Target, a Yqey-like protein from Alphaproteobacteria: MIKILEKIEEKYKSSLKEKNQTKIKTYRLIKSAIKDKDISLRSENDKIITDEDIFKILQSLIKQRKESFEMYSKGGRKNLAEIEMEEIKIIKALLPEQFNPDETKTLITQIIKEVKVESIKDMGKVMATLKTKYSGKIDMSLAGQLAKQIINEKN

Starting design, an 80-residue minibinder: SSPAEELFRRFAEAFLEEFEEEGGESADPDEFSSAFVFYAAKALSRFGEETGDDELVDELFAMARDFNRRYERRIRALRR

The two are predicted to dock like this:
């Protein structure tokens, strides 16, 4: 049973009763992206979509909106930027409990010690470990920034 | 196509030519997105200052967002 699909449907139905147009639009986008992935998996590999596939879709949608938020913000389009941020918040609420920046920094510091990372050349090893152990629970863009920062501070 | 669509097409073509000339092979979607986000913010803001047409500028920014998402998707598909 795919628990995240049930959560998405429940929140979508709630957004219809609430008449929140931004939420309605966002959930429709998510449902469409999941459907496209499901069709693709069945067509190419005869595979069934998993919770992990859905979490990756959600993270990709967030990444796209962060890029648009940056573009709109740097371009002085504050109203457009605010809409992107609102959508980010809606999508993030569907992900499993996320490690905050401080918790993420702590995890990265622990991984760097355990793997004995000494330079930025080992960044890929840190990021691979994070993806393997904490799939869907960490903002990987933030994690990359923090890991780079921590490695540089160590040296 | 609308005048905004034609204007955006010329903008996007100019970016792609410059990006490729600077050695951007587009093998890395994040490299493309970082360059494009910066370029679009700068070029479209300048256009907005010159024309004073905020509605057109907002439409061009929306097209830039969609272009960035489509191009990233295309690069990922080609690498598979």
């Amino acid at each position: 049973m795919i628990k995240i699909l049930e959560k998405i449907e429940e929140k979508y139905k709630s957004s219809l009763k609430e008449k929140n147009q931004t939420k309605i639009k966002t959930y429709r986008l998510i449902k469409s992206a999941i459907k496209d992935k499901d069709i693709s998996l069945r067509s190419e590999n005869d595979k069934i979509i998993t919770d992990e596939d859905i979490f990756k879709i959600l993270q990709s949608l967030i990444k796209q909106r962060k890029e648009s938020f940056e573009m709109y913000s740097k371009g002085g389009r504050k109203n457009l930027a605010e809409i992107e941020m609102e959508e980010i918040k809606i999508i993030k609420a569907l992900l499993p409990e996320q490690f905050n920046p401080d918790e993420t920094k702590t995890l990265i510091t622990q991984i760097i010690k355990e793997v004995k990372v000494e330079s930025i050349k080992d960044m890929g090893k840190v990021m691979a470990t994070l993806k393997t152990k904490y799939s869907g629970k960490i903002d990987m863009s933030l994690a990359g920034q923090l890991a780079k920062q921590i490695i540089n501070e160590k040296n | 196509s609308s005048p905004a669509e034609e204007l955006f097409r010329r903008f996007a073509e100019a970016f792609l030519e410059e990006f490729e000339e600077e050695g951007g092979e587009s093998a890395d979607p994040d490299e493309f997105s970082s360059a494009f986000v910066f370029y679009a913010a700068k070029a479209l803001s300048r256009f907005g200052e010159e024309t004073g047409d905020d509605e057109l500028v907002d439409e061009l920014f929306a097209m830039a967002r969609d272009f960035n998402r489509r191009y990233e998707r295309r690069i990922r598909a080609l690498r598979r």

The site is a mostly helical stretch of the target from Lys63 to Glu87. Met71 and Tyr72 lie in the middle, with Lys63, Gln64 and Glu67 to one side and Gly75, the loop residue Arg77 and Leu80 to the other. The binder meets it with helices 2 and 3. All structures and binding effects here are computed, not measured. Each mutant is built on and compared with the parent, the best design up to that point.

The first mutant is p.Val37Ile, in helix 2, where the binder's valine rests against target Glu70 and Met71. The predicted verdict is beneficial, and it becomes the parent. Isoleucine keeps both contacts and also reaches Glu67, so its extra carbon probably fills spare room along the target helix.

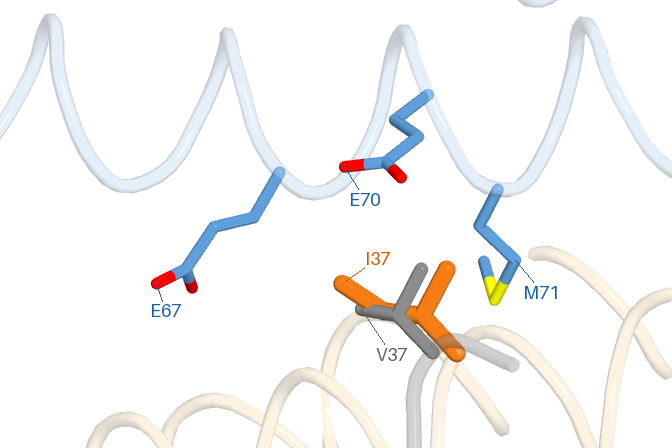
The p.Val37Ile substitution beside target Glu67, Glu70 and Met71, with the old side chain gray, the new one orange and target residues blue. Throughout, dashed lines are the polar contacts of just the one model drawn; only those that persist from model to model count as bonds in the text.

One turn along, p.Ala41Gly removes a methyl group that lies against target Lys74. The modelled interface is far worse than the parent's. Glycine only grazes Met71, Lys74 and Gly75, and its flexibility may also loosen the helix.

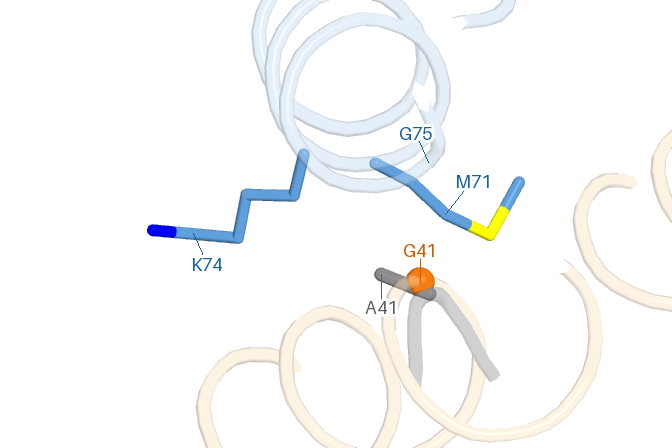
The p.Ala41Gly substitution with target Met71, Lys74 and Gly75.

Further along helix 2, p.Ser45Met replaces a serine that hydrogen-bonds to the backbone of target Gly75. With it, the predicted complex is much weaker. No reliable binding pose emerges, so the cause is uncertain, but methionine may be too long for a spot so near the target's backbone.

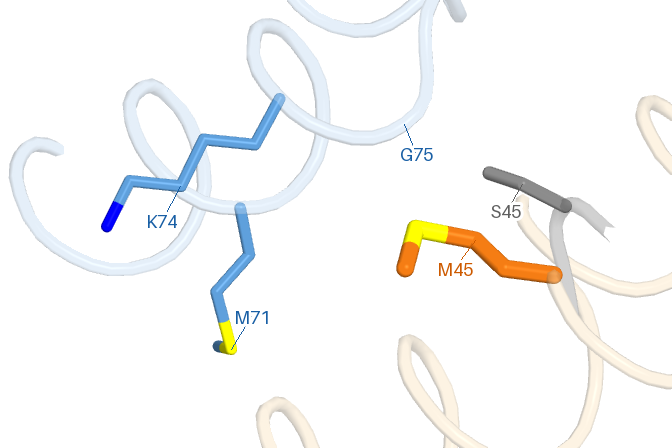
The p.Ser45Met substitution with target Met71, Lys74 and Gly75.

In helix 3, p.Ala62Ile enlarges a residue that only brushes target Tyr72. The model estimates that this boosts binding, and the substitution is carried forward. Isoleucine settles against target Leu80, a hydrophobic pairing that alanine appears too short to make.

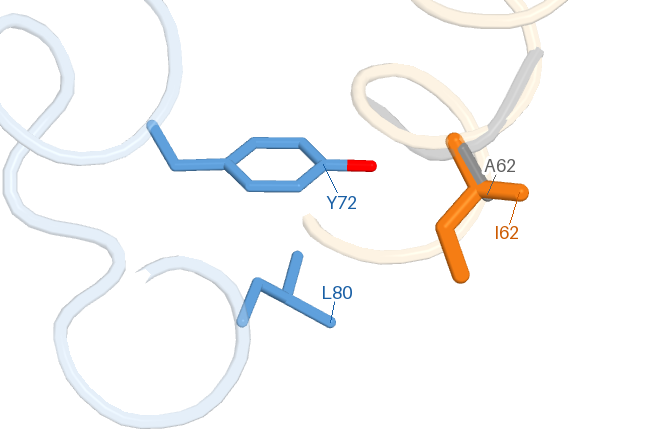
The p.Ala62Ile substitution with target Tyr72 and Leu80.

Next comes p.Arg65Lys. The binder's arginine lies on target Ser68 and Tyr72 and forms a salt bridge with Glu84, while sitting near the like-charged Lys25. The predicted affinity about equals that of the parent, which stays. Lysine keeps the Ser68 and Tyr72 contacts but loses both the salt bridge and the repulsion, changes that may cancel.

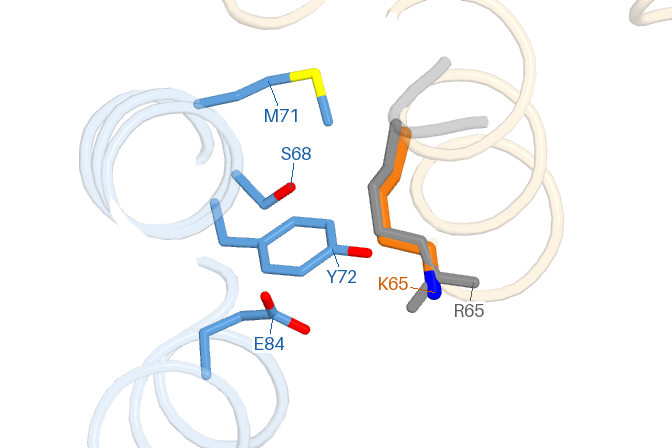
The p.Arg65Lys substitution with target Ser68, Met71, Tyr72 and Glu84.

That substitution returns in p.Arg65Lys/p.Arg69Ile/p.Glu72Gln, all in helix 3. Binder Arg69 touches target Gln64, hydrogen-bonds to Ser68 and pairs with Glu84, but is close to the target's own Arg65. Binder Glu72 pairs with target Lys63 but is close to Glu67. The combination is predicted to be beneficial, and all three enter the parent.

Ile69 keeps only the Gln64 contact, and Gln72 hydrogen-bonds to Glu67. Binder Lys65 now bridges to Glu84, though it too sits near target Arg65. Binder Ser33 gains a hydrogen bond to Glu67 as Asn68 loses one. Easing charge crowding plausibly helps, but the shares of the three substitutions cannot be separated.

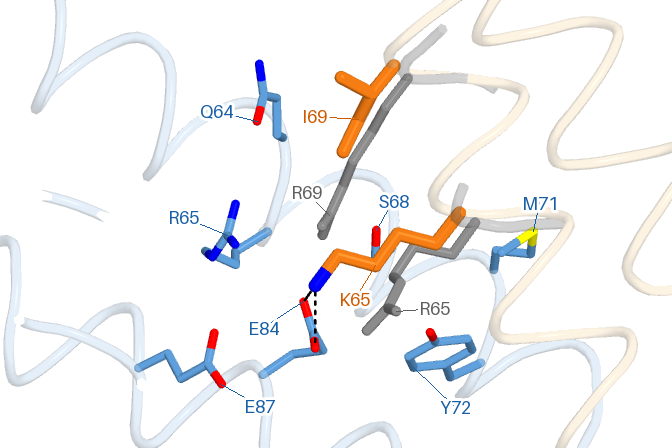
The p.Arg65Lys and p.Arg69Ile substitutions amid target Gln64, Arg65, Ser68, Tyr72 and Glu84.

In p.Ala41Ile/p.Ser45Glu/p.Ile69Arg, the outgoing residues touch target Lys74, Gly75 (faintly, in this parent) and Gln64, respectively. The computed interface is far poorer than the parent's. Ile41 adds a contact with Met71, Glu45 presses on Gly75, and Arg69 recovers its old partners along with the repulsion from target Arg65. Meanwhile binder Asp30 loses its salt bridge to Lys63 and Ile37 leaves Glu70. Added bulk at 41 and 45 may shift helix 2, although the restored arginine could also contribute.

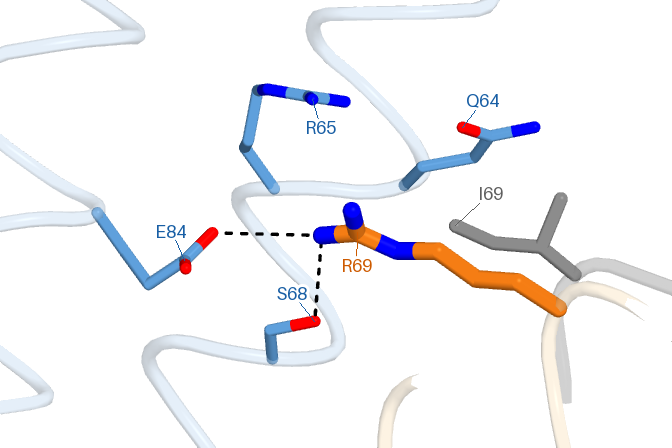
The p.Ile69Arg substitution with target Gln64, Arg65, Ser68 and Glu84.

The mutant p.Arg10Glu reverses a charge in helix 1, at a residue with no lasting target contact. The modelled complex is essentially no different, and the parent stays. Glutamate finds no partner on the target either.

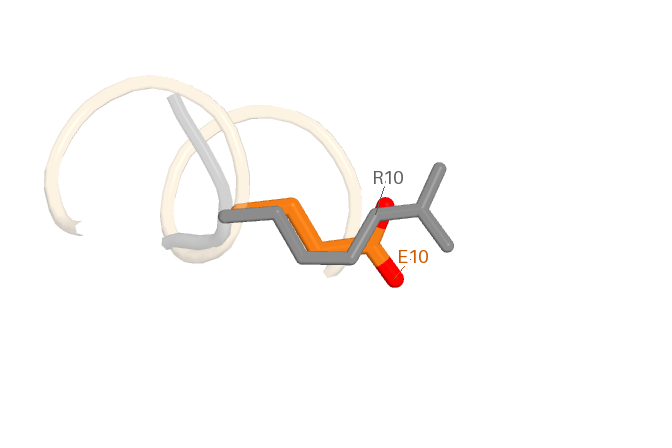
The p.Arg10Glu substitution, with no target residue near enough to draw.

In p.Ala35Phe/p.Ser45Gly/p.Met63Leu, binder Ala35 and Met63 have no consistent target contact, and Ser45 skims Gly75. The model estimates little change in binding, so none is kept. Phe35 and Leu63 remain off the interface, and Gly45 skims Gly75 as serine does. This suggests that smallness matters more at 45 than the hydroxyl.

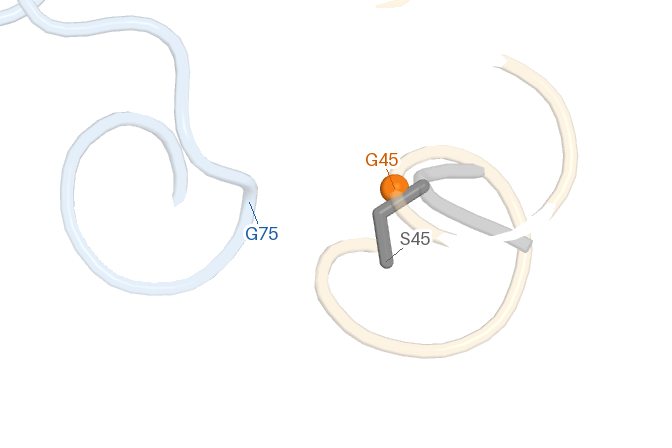
The p.Ser45Gly substitution with target Gly75.

Also in helix 2, p.Gly48Ala adds a methyl group where the binder has no regular hold on the target. The expected affinity roughly matches the parent's, and glycine stays. Alanine just reaches target Arg77, apparently too lightly to matter.

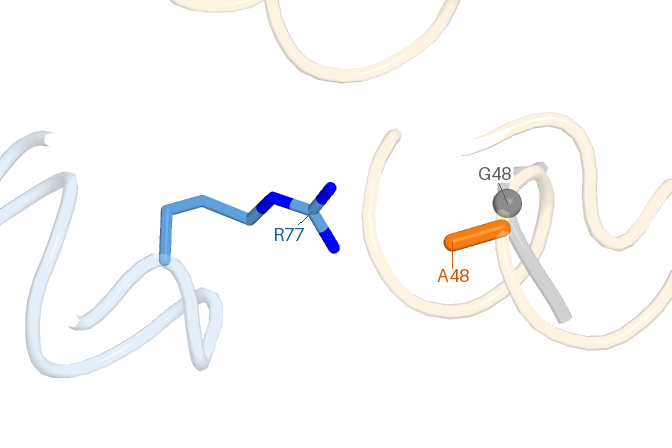
The p.Gly48Ala substitution with target Arg77.

Back in helix 3, p.Val57Ala trims a side chain that rests on target Arg77. The predicted effect is strongly detrimental, and the mutant cannot be placed on the target with confidence. Valine may be needed to support the long arginine side chain where binder Asp54 and Asp58 pair with it.

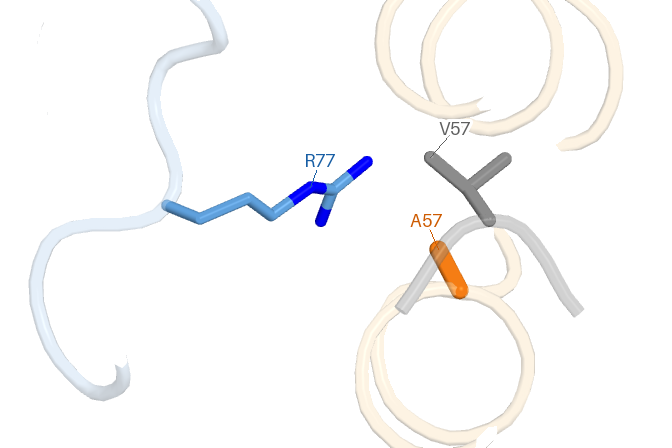
The p.Val57Ala substitution with target Arg77.

The mutant p.Asp30Glu/p.Ile37Pro/p.Asn68Asp alters three binder residues around target Glu67. Asp30 lies near it while bridging to Lys63, Ile37 covers it along with Glu70 and Met71, and Asn68 grazes it. The modelled interface falls far below the parent's. Glu30 has no stable partner, Pro37 retains only Met71, and Asp68 brings a negative charge up to Glu67. Binder Ser33, Ala40 and Ile69 also lose their contacts. A proline distorting helix 2 could explain such widespread loss, but it is not tested alone.

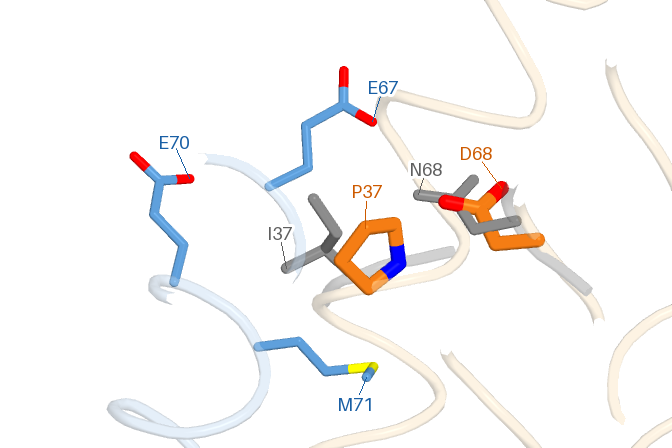
The p.Ile37Pro and p.Asn68Asp substitutions with target Glu67, Glu70 and Met71.

With p.Ala41Ser/p.Asp58Asn/p.Asn68Gln, the outgoing alanine touches target Lys74, the aspartate pairs with Arg77 and touches Leu80, and the asparagine is barely in reach of Glu67. The predicted complex is weaker. Ser41 keeps Lys74 and Gln68 gains a hydrogen bond to Glu67. Asn58 still touches Leu80 but offers Arg77 only a hydrogen bond, and binder Asp54 loses its backbone hydrogen bond to that arginine. A looser hold on Arg77 is a reasonable explanation, though the other two substitutions may share in the loss.

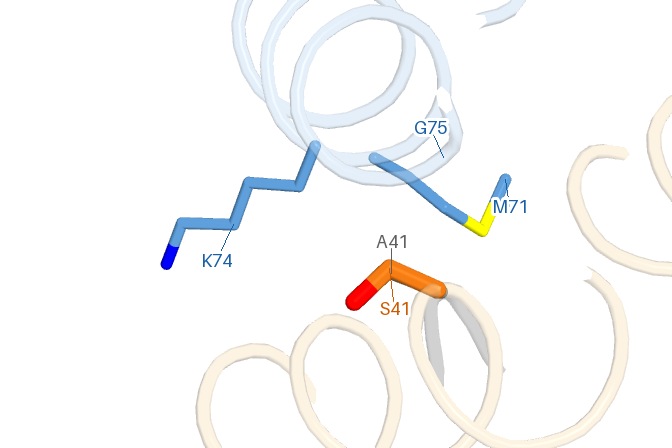
The p.Ala41Ser substitution with target Met71, Lys74 and Gly75.

In a binder loop, p.Glu25Ala removes a charge that has no persistent contact with the target. By the model's estimate binding hardly changes, and the parent is retained. Alanine likewise stays clear of the interface.

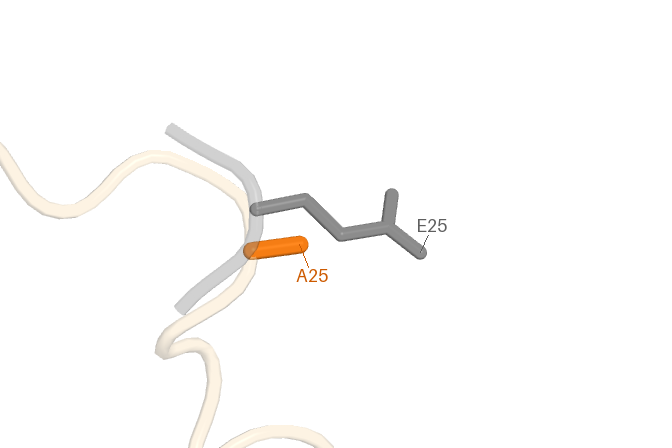
The p.Glu25Ala substitution, with no target residue close enough to show.

The mutant p.Asp30Glu/p.Phe61Tyr/p.Ile69Met changes the binder's partner for target Lys63, the ring seated among Met71, Tyr72, Gly75 and Arg77, and the contact with Gln64. Its predicted affinity trails the parent's by a wide margin. The contacts do not explain this, since all three new residues keep those partners and binder Asn68 even regains its hydrogen bond to Glu67. Burying tyrosine's hydroxyl may be costly, but Glu30 and Met69 cannot be ruled out.

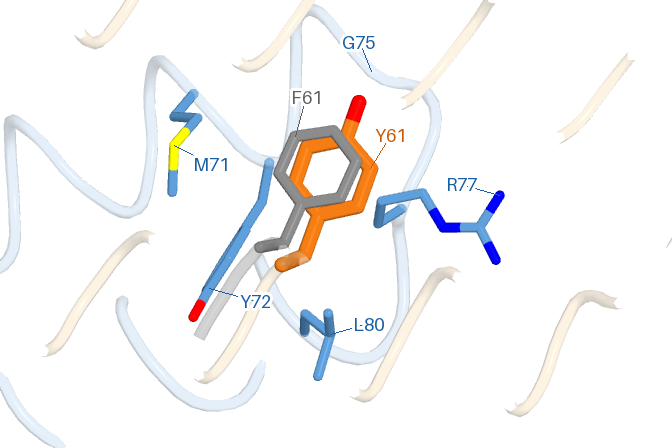
The p.Phe61Tyr substitution among target Met71, Tyr72, Gly75, Arg77 and Leu80.

The substitution p.Asn68Asp is also tried alone, replacing the helix 3 amide that lightly touches target Glu67. The computed verdict is detrimental. Aspartate is nearly the same size but sets one carboxylate beside another, so repulsion is the likely cause. The loss is smaller than in the proline-containing triple, suggesting that Asp68 accounts for only part of that result.

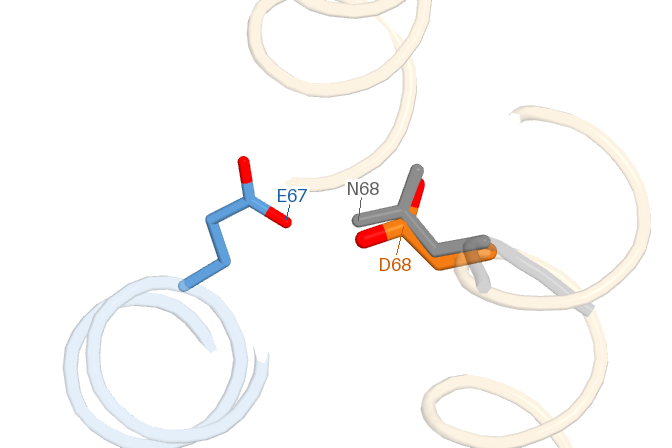
The p.Asn68Asp substitution with target Glu67.

The best design is p.Val37Ile/p.Ala62Ile/p.Arg65Lys/p.Arg69Ile/p.Glu72Gln. It is predicted to bind far better than the starting design, with a confidently modelled interface.

Final sequence: SSPAEELFRRFAEAFLEEFEEEGGESADPDEFSSAFIFYAAKALSRFGEETGDDELVDELFIMAKDFNIRYQRRIRALRR

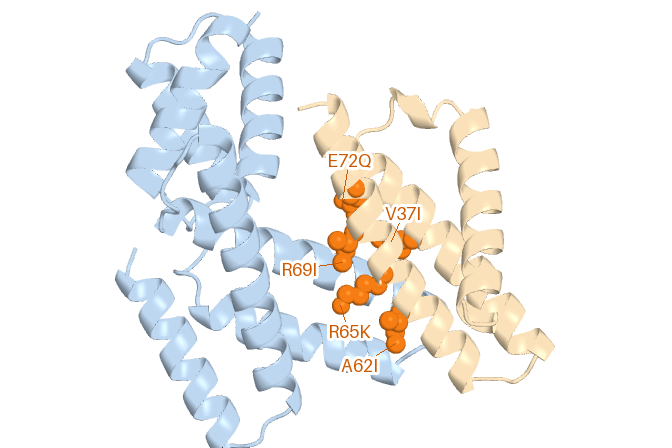
The whole final complex, with the target pale blue, the binder pale orange and side chains that differ from the start shown as orange spheres.

For this target, the predictions favor a nonpolar center with carefully placed charges around it. Binder Ile37, Ala40, Phe61 and Ala64 surround target Met71. Isoleucine is preferred to valine at 37, and to alanine at 62, where it reaches Leu80. Alanine at 41 and a small residue at 45 suit the close approach to target Lys74 and Gly75. At target Arg77, the favored arrangement is valine at binder position 57 between the acidic Asp54 and Asp58.

On the polar side, the favored set is binder Lys65 pairing with target Glu84, Ile69 against Gln64 and neutral Gln72 bonding to Glu67, supported only as a group. Binder Ser33 also bonds to Glu67, and Asp30 pairs with Lys63. The predictions argue against glycine at 41, methionine at 45, alanine at 57 and aspartate at 68. Proline at 37, bulk at 41, asparagine at 58 and tyrosine at 61 are suspect, though seen only in combinations. Substitutions away from the interface offer no predicted gain.